The target is the RST domain of the probable inactive poly [ADP-ribose] polymerase SRO4 from Arabidopsis thaliana: KNPKSPWISFPVLINSISKFLNQSQIRLIHKHYKEHQDRRISRCELIQRLRSITGDSLLVQIIKSVGQKVHK

The starting binder is a nanobody (VHH), numbered sequentially along its chain: QVQLVESGGGVVQPGRSLRLSCAASGFTDSIEYMGWYRQAPGKQRELVASILDVGGSTNYADSVKGRFTISRDNSKNTMYLQMNSLKPEDTAVYYCAKGGLEAYFGEGIYWGQGTQVTVSS

This is the structural model for those sequences.
């Protein structure tokens, strides 16, 4: 059984990063998250869409910020 | 093609040191996740140490902080785990892991074969 790296759930990430985004970026992220929930796009596709909207620099910054909360 | 080859495991007495190596090939992403995980008998695989290629940010499990150091040598495309002051509770199979940014969501992680570390008196 291989462990996942579950530092961040998508809802937690989306809530945390939205503070740094404009409204059209937020709407697009929620649209893609809904598409994923409806199984219209895969997890890999959702992640790539998030990277495209936010850029890697901001996304990494937020992952590090949220991930400082120790996973137990 | 991504390949991960681990080495450096063994049997040592408490208080001794080991250095694990993970040679990687083929993977290039602007954001790279690299890490060491371990799995003790009867337990789930846990994160030991990780390094993010961009900025060199490192993270350690509390149980190894101050004793273990993760590092990389980009000229050799190799990641290391220096393990000092080893304790019997460090006994586990240690796995090298590599991936892109997606690894933080559990996607696209490549794993090595594992190398056994046994610390016993």
């Amino acid at each position: 059984k291989n462990p996942k790296s579950p530092w961040i759930s998508f809802p937690v990430l989306i809530n945390s990063i939205s503070k740094f985004l404009n409204q059209s970026q937020i709407r697009l992220i929620h649209k893609h998250y809904k598409e994923h929930q409806d199984r219209r796009i895969s997890r890999c596709e959702l992640i790539q869409r998030l990277r495209s909207i936010t850029g890697d620099s901001l996304l990494v910054q937020i992952i590090k910020s949220v991930g400082q909360k120790v996973h137990k | 093609q991504v390949q991960l080859v681990e080495s450096g495991g063994g049997v040592v007495q408490p208080g001794r040191s080991l250095r694990l190596s993970c040679a990687a090939s083929g993977f290039t992403d602007s954001i790279e996740y690299m890490g060491w995980y371990r799995q003790a008998p009867g337990k789930q695989r846990e994160l030991v140490a990780s390094i993010l290629d961009v900025g060199g940010s490192t993270n350690y499990a509390d149980s190894v902080k101050g004793r273990f150091t993760i590092s990389r040598d980009n000229s050799k495309n190799t990641m290391y785990l220096q393990m000092n002051s080893l304790k019997p509770e460090d006994t586990a199979v240690y796995y090298c892991a590599k991936g892109g940014l997606e690894a933080y969501f559990g996607e696209g992680i490549y794993w090595g074969q594992g190398t056994q570390v046994t610390v016993s008196s």

The site combines helices and loops of the target. The helices present hydrophobic F10, L13, I47, L59, V60 and I63, together with C44, basic R43, R51 and K64, and acidic D56. The loops contribute an N-terminal stretch from N2 to W7, as well as Q68 and H71. All structures and outcomes here are computed rather than measured, and real binding may differ. Each variant is made from, and compared with, the best design so far, called the baseline.

The first variant combines V54I and S57E in CDR2 with Y104W in CDR3, and swapping these in is predicted to leave the nanobody an equally poor binder. The edits add hydrophobic bulk and a negative charge, but neither design can be placed reliably on the target, so there are no contacts to compare. The starting sequence remains the baseline.

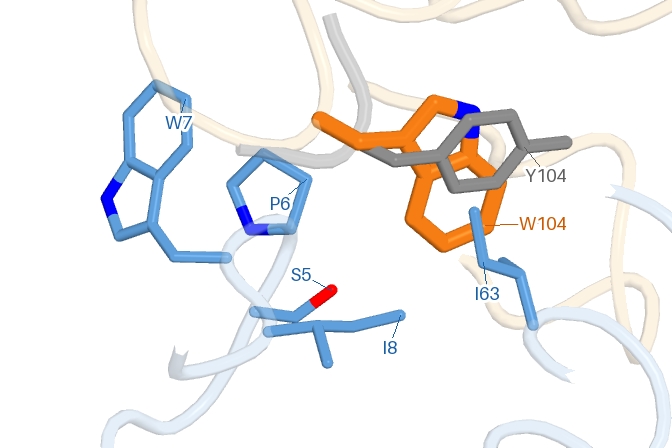
Y104W with target S5, P6, W7, I8 and I63; close-ups show the old side chain in gray, the new one in orange and target residues in blue. In every panel, a dashed line is a polar contact in that particular model; the discussion ignores those that don't recur across predictions.

In this binder, G108K in CDR3 boosts predicted binding. The nanobody now takes up a defined position, with the new lysine just grazing target C44. So light a contact hardly explains the gain, and replacing a flexible glycine may instead help by restricting the loop's shape. G108K is carried forward.

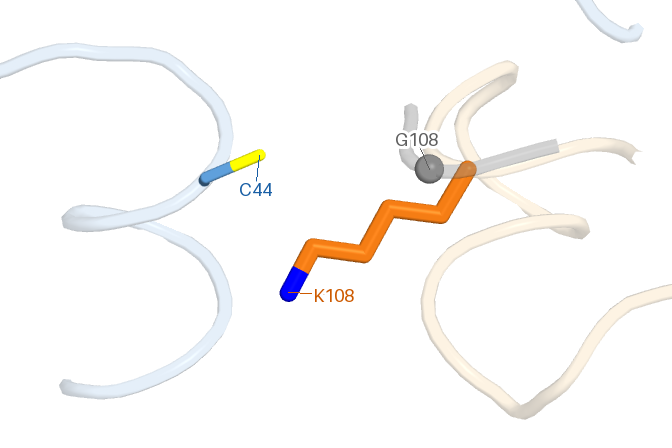
G108K with target C44.

As for Y33W, S57E and A103Q, one in each CDR, the modelled binder ends up binding about as well as before. Binder Y33 rests against target W7, whereas the tryptophan spreads over target S5, P6 and W7 and hydrogen-bonds to S5. Binder E57 replaces a faint contact with target Q68 by packing against target W7 and K64, with a salt bridge to the lysine. Position 103 only brushes target S5 in either form. The nanobody also sits differently, so these added contacts may belong to an alternative arrangement of similar worth. The baseline is unchanged.

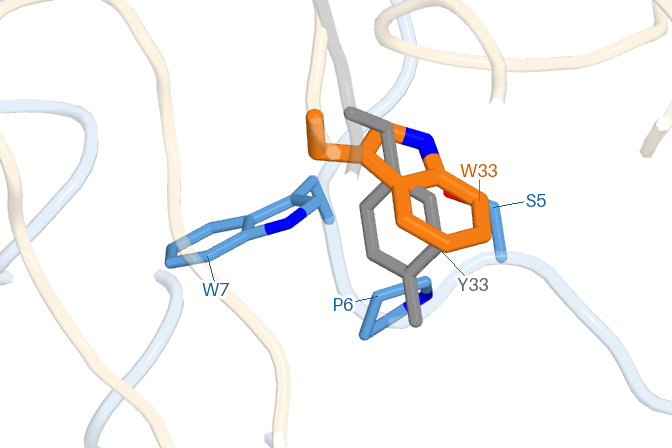
Y33W with target S5, P6 and W7, the old binder superimposed on the new pose.

Introducing G55D and S57W in CDR2 and Y104L in CDR3 is expected to make the nanobody a stronger binder. Where glycine scarcely reaches target K64, binder D55 forms a salt bridge with it. Binder W57 lies against the same lysine, in place of the serine's glancing contact with target Q68. Lysine suits this pairing, since its charged tip attracts a carboxylate and its hydrocarbon stem can rest on an aromatic ring.

Binder L104 keeps the tyrosine's contact with target I63 and adds a backbone hydrogen bond to target S5, while binder L101 gains packing against target D56. The edits arrive together, so the gain cannot be assigned to any one of them here. All three enter the baseline.

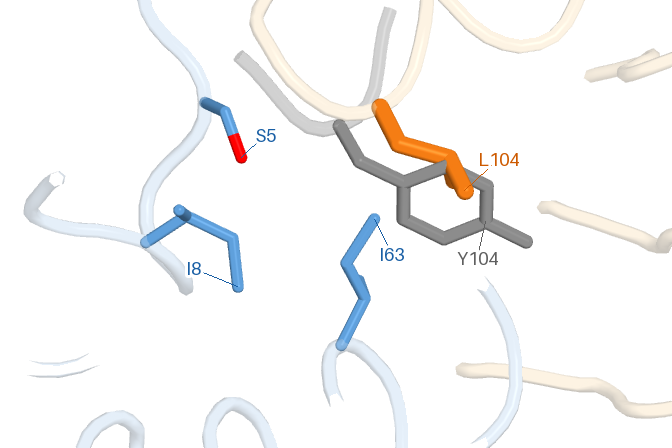
Y104L with target S5, I8 and I63.

On this background, E32D in CDR1 with V54S in CDR2 slightly improves computed binding. Neither acid at position 32 has a lasting contact with the target, and binder S54 only skims target K64, where the valine has no steady partner. Elsewhere, binder Y60 gains a backbone hydrogen bond to target H71, while binder S30 and I31 let go of target D56 and binder E102 leaves target I47. This mixed exchange offers no clear cause for the small gain. Both edits are kept.

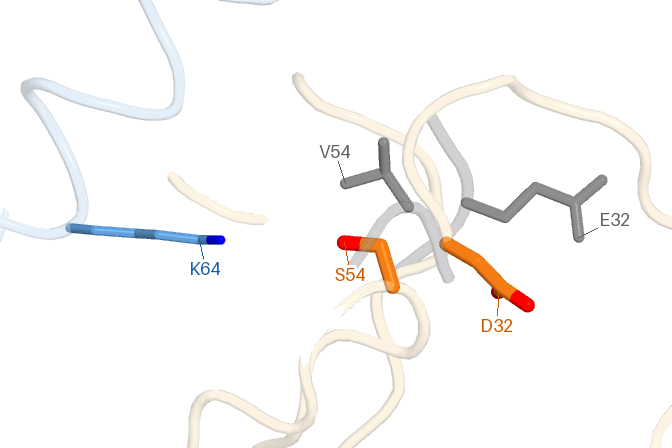
V54S and E32D with target K64.

With I31W in CDR1, the binder ends up binding worse in the prediction. The isoleucine sits against target V60, and the tryptophan reaches both V60 and target D56. Binder D62 gains contacts with target H71 and K72, and binder F105 a backbone hydrogen bond with target S5, but binder K108 comes away from target C44. The contacts do not readily explain the decline, though a large ring may be an awkward neighbor for the aspartate. The baseline retains I31.

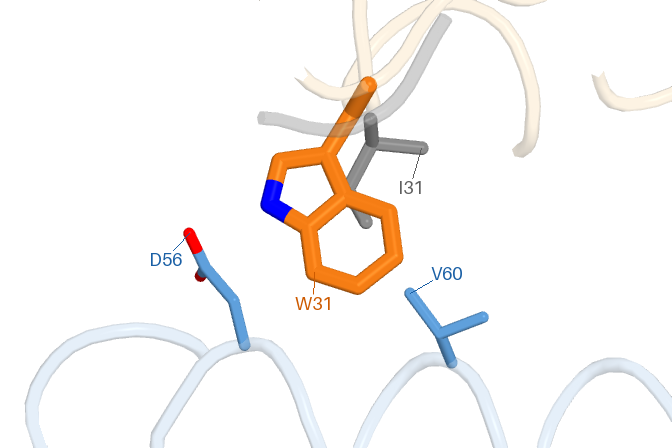
I31W with target D56 and V60.

Swapping in D55E in CDR2 and L101R in CDR3 is predicted to leave a far weaker binder. In the baseline, D55 pairs with target K64, and L101 nestles among target R51, D56, L59 and V60. The variant has no dependable placement at all. Arginine may be unwelcome beside hydrophobic residues and another arginine, and the longer acid may disturb the salt bridge, but the two effects cannot be separated. Neither edit is kept.

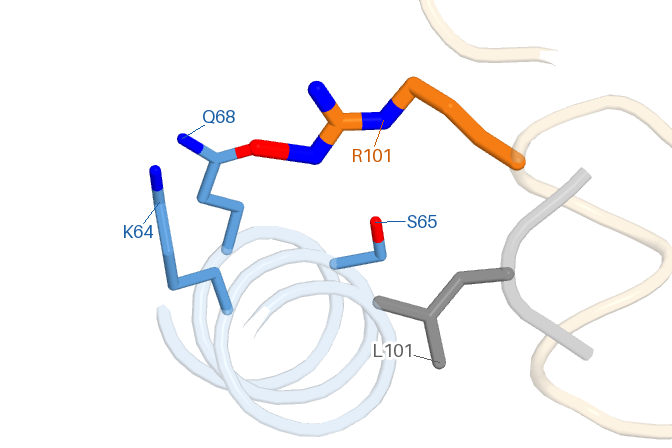
L101R with target K64, S65 and Q68, the old binder superimposed on the new pose.

In CDR3, the pair L101H and E102Q reduces expected binding. The histidine packs against and hydrogen-bonds to target R51 but gives up the leucine's contacts with target D56, L59 and V60. Binder E102 has a salt bridge with target R51 and a hydrogen bond to target Q48; the neutral glutamine instead lies against target C44 and I47, bonding to the C44 backbone.

The nanobody shifts, bringing its S30 and I31 onto target D56 but losing, among other contacts, the bridge from its D55 to target K64. The new hydrogen bonds seem not to repay the lost hydrophobic cover and charge pairing. The baseline stands.

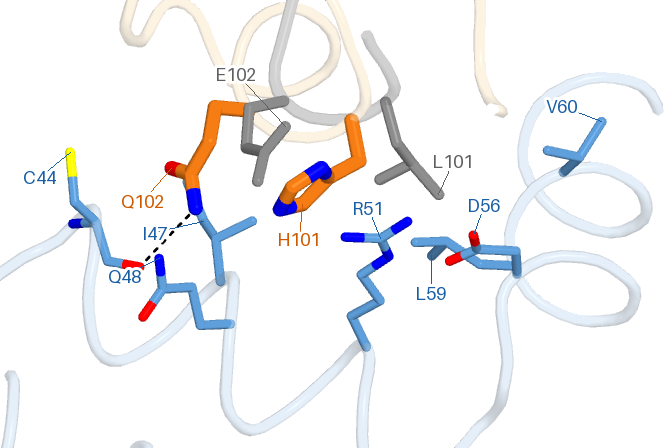
L101H and E102Q with target C44, I47, Q48, R51, D56, L59 and V60.

As for F105I in CDR3, the binder is computed to bind far worse. The phenylalanine spans target I8, F10, L13, I47 and I63. Isoleucine preserves the backbone hydrogen bond to target R43 but reaches only F10 and I47 of that group. Contacts also change elsewhere, and a new salt bridge from binder D53 to target K64 does not rescue the variant. This lone edit suggests that the hydrophobic hollow needs the size and reach of the ring, so F105 stays.

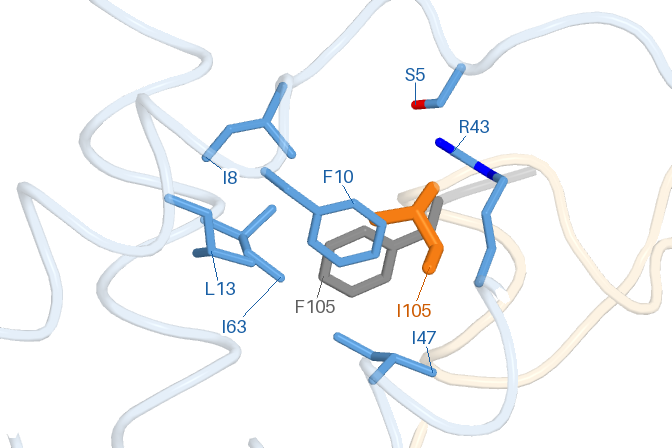
F105I with target S5, I8, F10, L13, R43, I47 and I63.

Making the edit D53G in CDR2 yields a stronger binder in the model. Neither residue holds a steady contact with the target, and the only change noted elsewhere is the loss of the backbone hydrogen bond from binder Y60 to target H71. The contacts therefore leave the gain unexplained. Glycine may let the loop bearing binder D55 and W57 turn more comfortably. D53G joins the baseline.

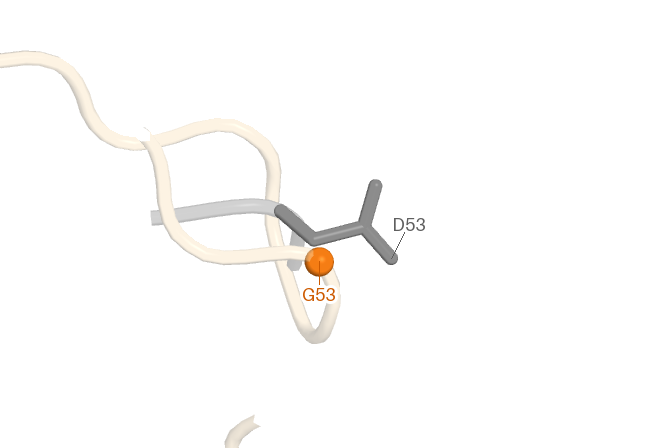
D53G, with no target residue near enough to be drawn.

In this binder, W57S, which restores the original CDR2 serine, sharply reduces predicted binding. The tryptophan's packing against target K64 gives way to faint contacts with target K64 and Q68. The nanobody shifts, bringing its L47 and S50 onto target W7 and its L52 onto target K64, while its framework R45 loses target P3 and K4. This isolates one of the three edits adopted together earlier, and suggests that the ring helps position the whole binder. W57 is retained.

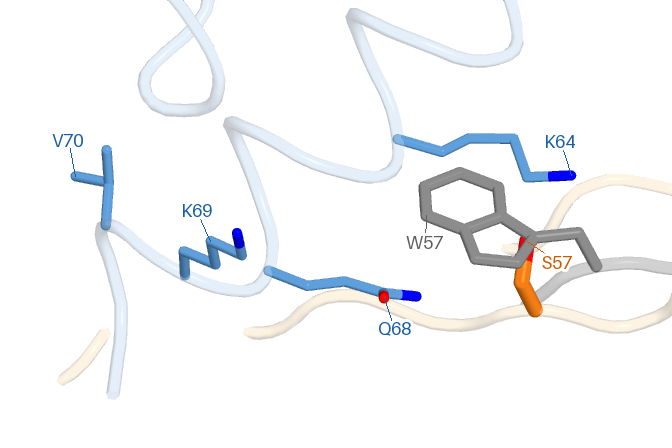
W57S with target K64, Q68, K69 and V70.

With D55E and W57T in CDR2 and E102Y in CDR3, the modelled binder ends up binding far worse. The edits alter the acid paired with target K64, remove the ring against that lysine, and remove the charge paired with target R51. No reliable bound arrangement remains. Disturbing both basic anchors at once is a plausible cause, although no single edit can be blamed. All three are discarded.

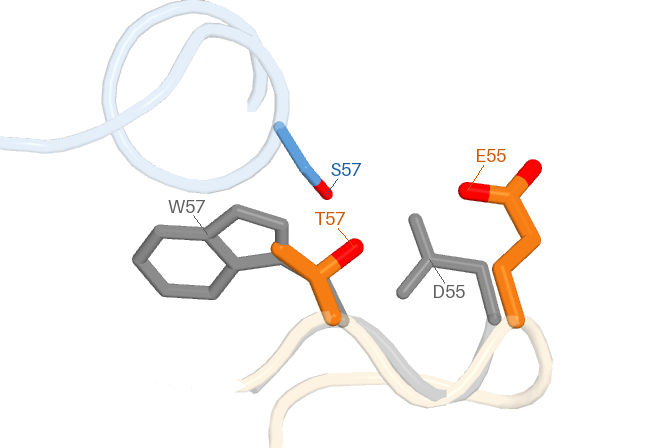
W57T and D55E with target S57, the old binder superimposed on the new pose.

Swapping in W57Q alone is expected to leave the nanobody a much weaker binder. Glutamine still lies against target K64 and even hydrogen-bonds to it. In CDR1, binder S30 bonds to target D56, and binder D29 pairs with target R51 but approaches the like charge of D56. Meanwhile, framework R45 and L47 lose their hold on target P3, K4 and P6. Merely touching the lysine appears insufficient: as with serine, losing the broad ring accompanies a loss of framework contacts. The baseline keeps its tryptophan.

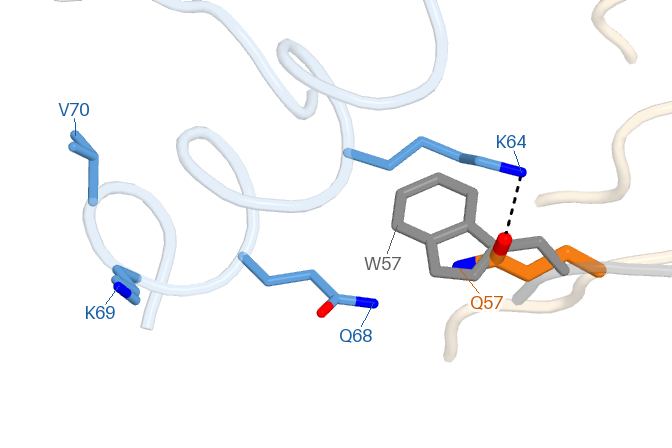
W57Q with target K64, Q68, K69 and V70.

In CDR2, W57E together with T58L lowers computed binding. Despite its complementary charge, the glutamate finds no steady partner here, whereas the tryptophan covers target K64. Binder L58 packs against target W7 and K64, contacts the threonine lacks. The nanobody shifts, and its Y37 and R45 leave target P3 for altered contacts with target K4. The leucine may partly replace the missing nonpolar surface, which would fit a milder decline than with serine or glutamine at 57. Neither edit is adopted.

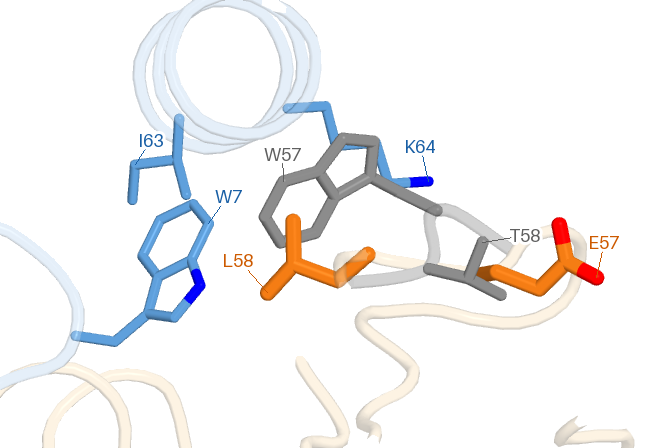
T58L and W57E with target W7, I63 and K64, the old binder superimposed on the new pose.

As for L104W in CDR3, the binder is predicted to end up binding worse. Leucine touches target V60 and I63; tryptophan keeps I63 but trades V60 for target I8. The nanobody shifts, its L47 moving from target P6 to W7 and its R45 losing the backbone pairing with target K4. The larger side chain probably fits only by displacing the binder, so L104 remains.

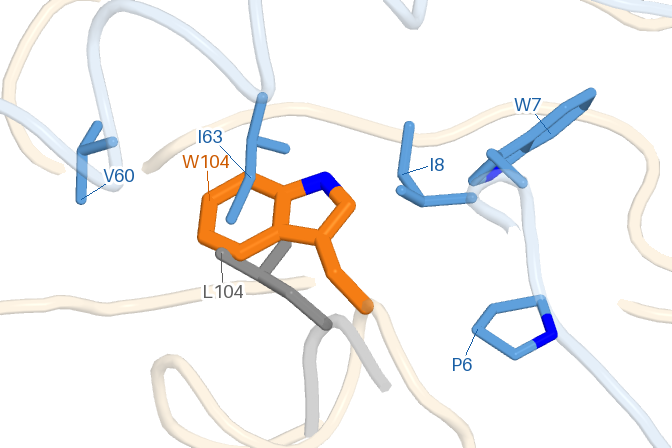
L104W with target P6, W7, I8, V60 and I63.

The best design carries E32D, D53G, V54S, G55D, S57W, Y104L and G108K. It is predicted to bind far better than the start, with moderate confidence in the modelled interface. Its sequence is: QVQLVESGGGVVQPGRSLRLSCAASGFTDSIDYMGWYRQAPGKQRELVASILGSDGWTNYADSVKGRFTISRDNSKNTMYLQMNSLKPEDTAVYYCAKGGLEALFGEKIYWGQGTQVTVSS

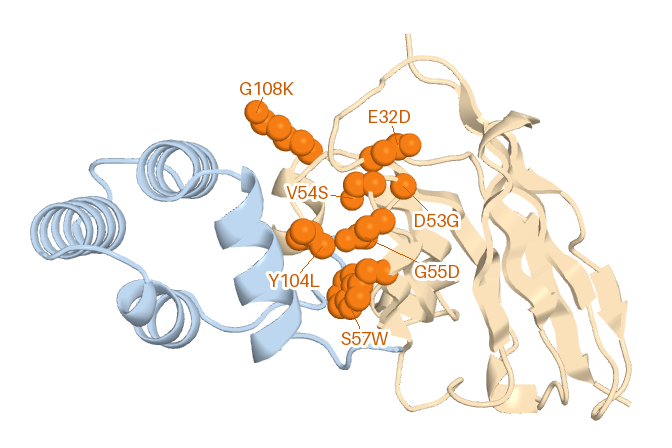
The whole final complex, with the target in pale blue, the binder in pale orange and side chains that differ from the start as orange spheres.

Against this target, the predictions favor a CDR3 that matches the shape of the hydrophobic helical surface. Binder F105 supplies an aromatic ring for target F10, L13, I47 and I63, while leucines at binder 101 and 104 together cover target L59, V60 and I63. Around this core, acids meet basic residues: binder D55 pairs with target K64, binder E102 with target R51, and binder E107 with target R43, although none of these acids is tested alone. Tryptophan at binder 57, lying against target K64, is strongly preferred to serine or glutamine. Framework Y37, R45, L47 and W111 hold the target's N-terminal loop, and binder G53 and K108 are favored despite little or no direct contact.

The predictions disfavor shrinking binder F105 to isoleucine, placing polar residues at 57, and enlarging 31 or 104 to tryptophan. Less certainly, because the edits come in combinations, they also disfavor polar or charged residues at binder 101, a longer acid at 55 and loss of the acid at 102. Added hydrogen bonds do not appear to compensate for giving up well-fitted nonpolar packing.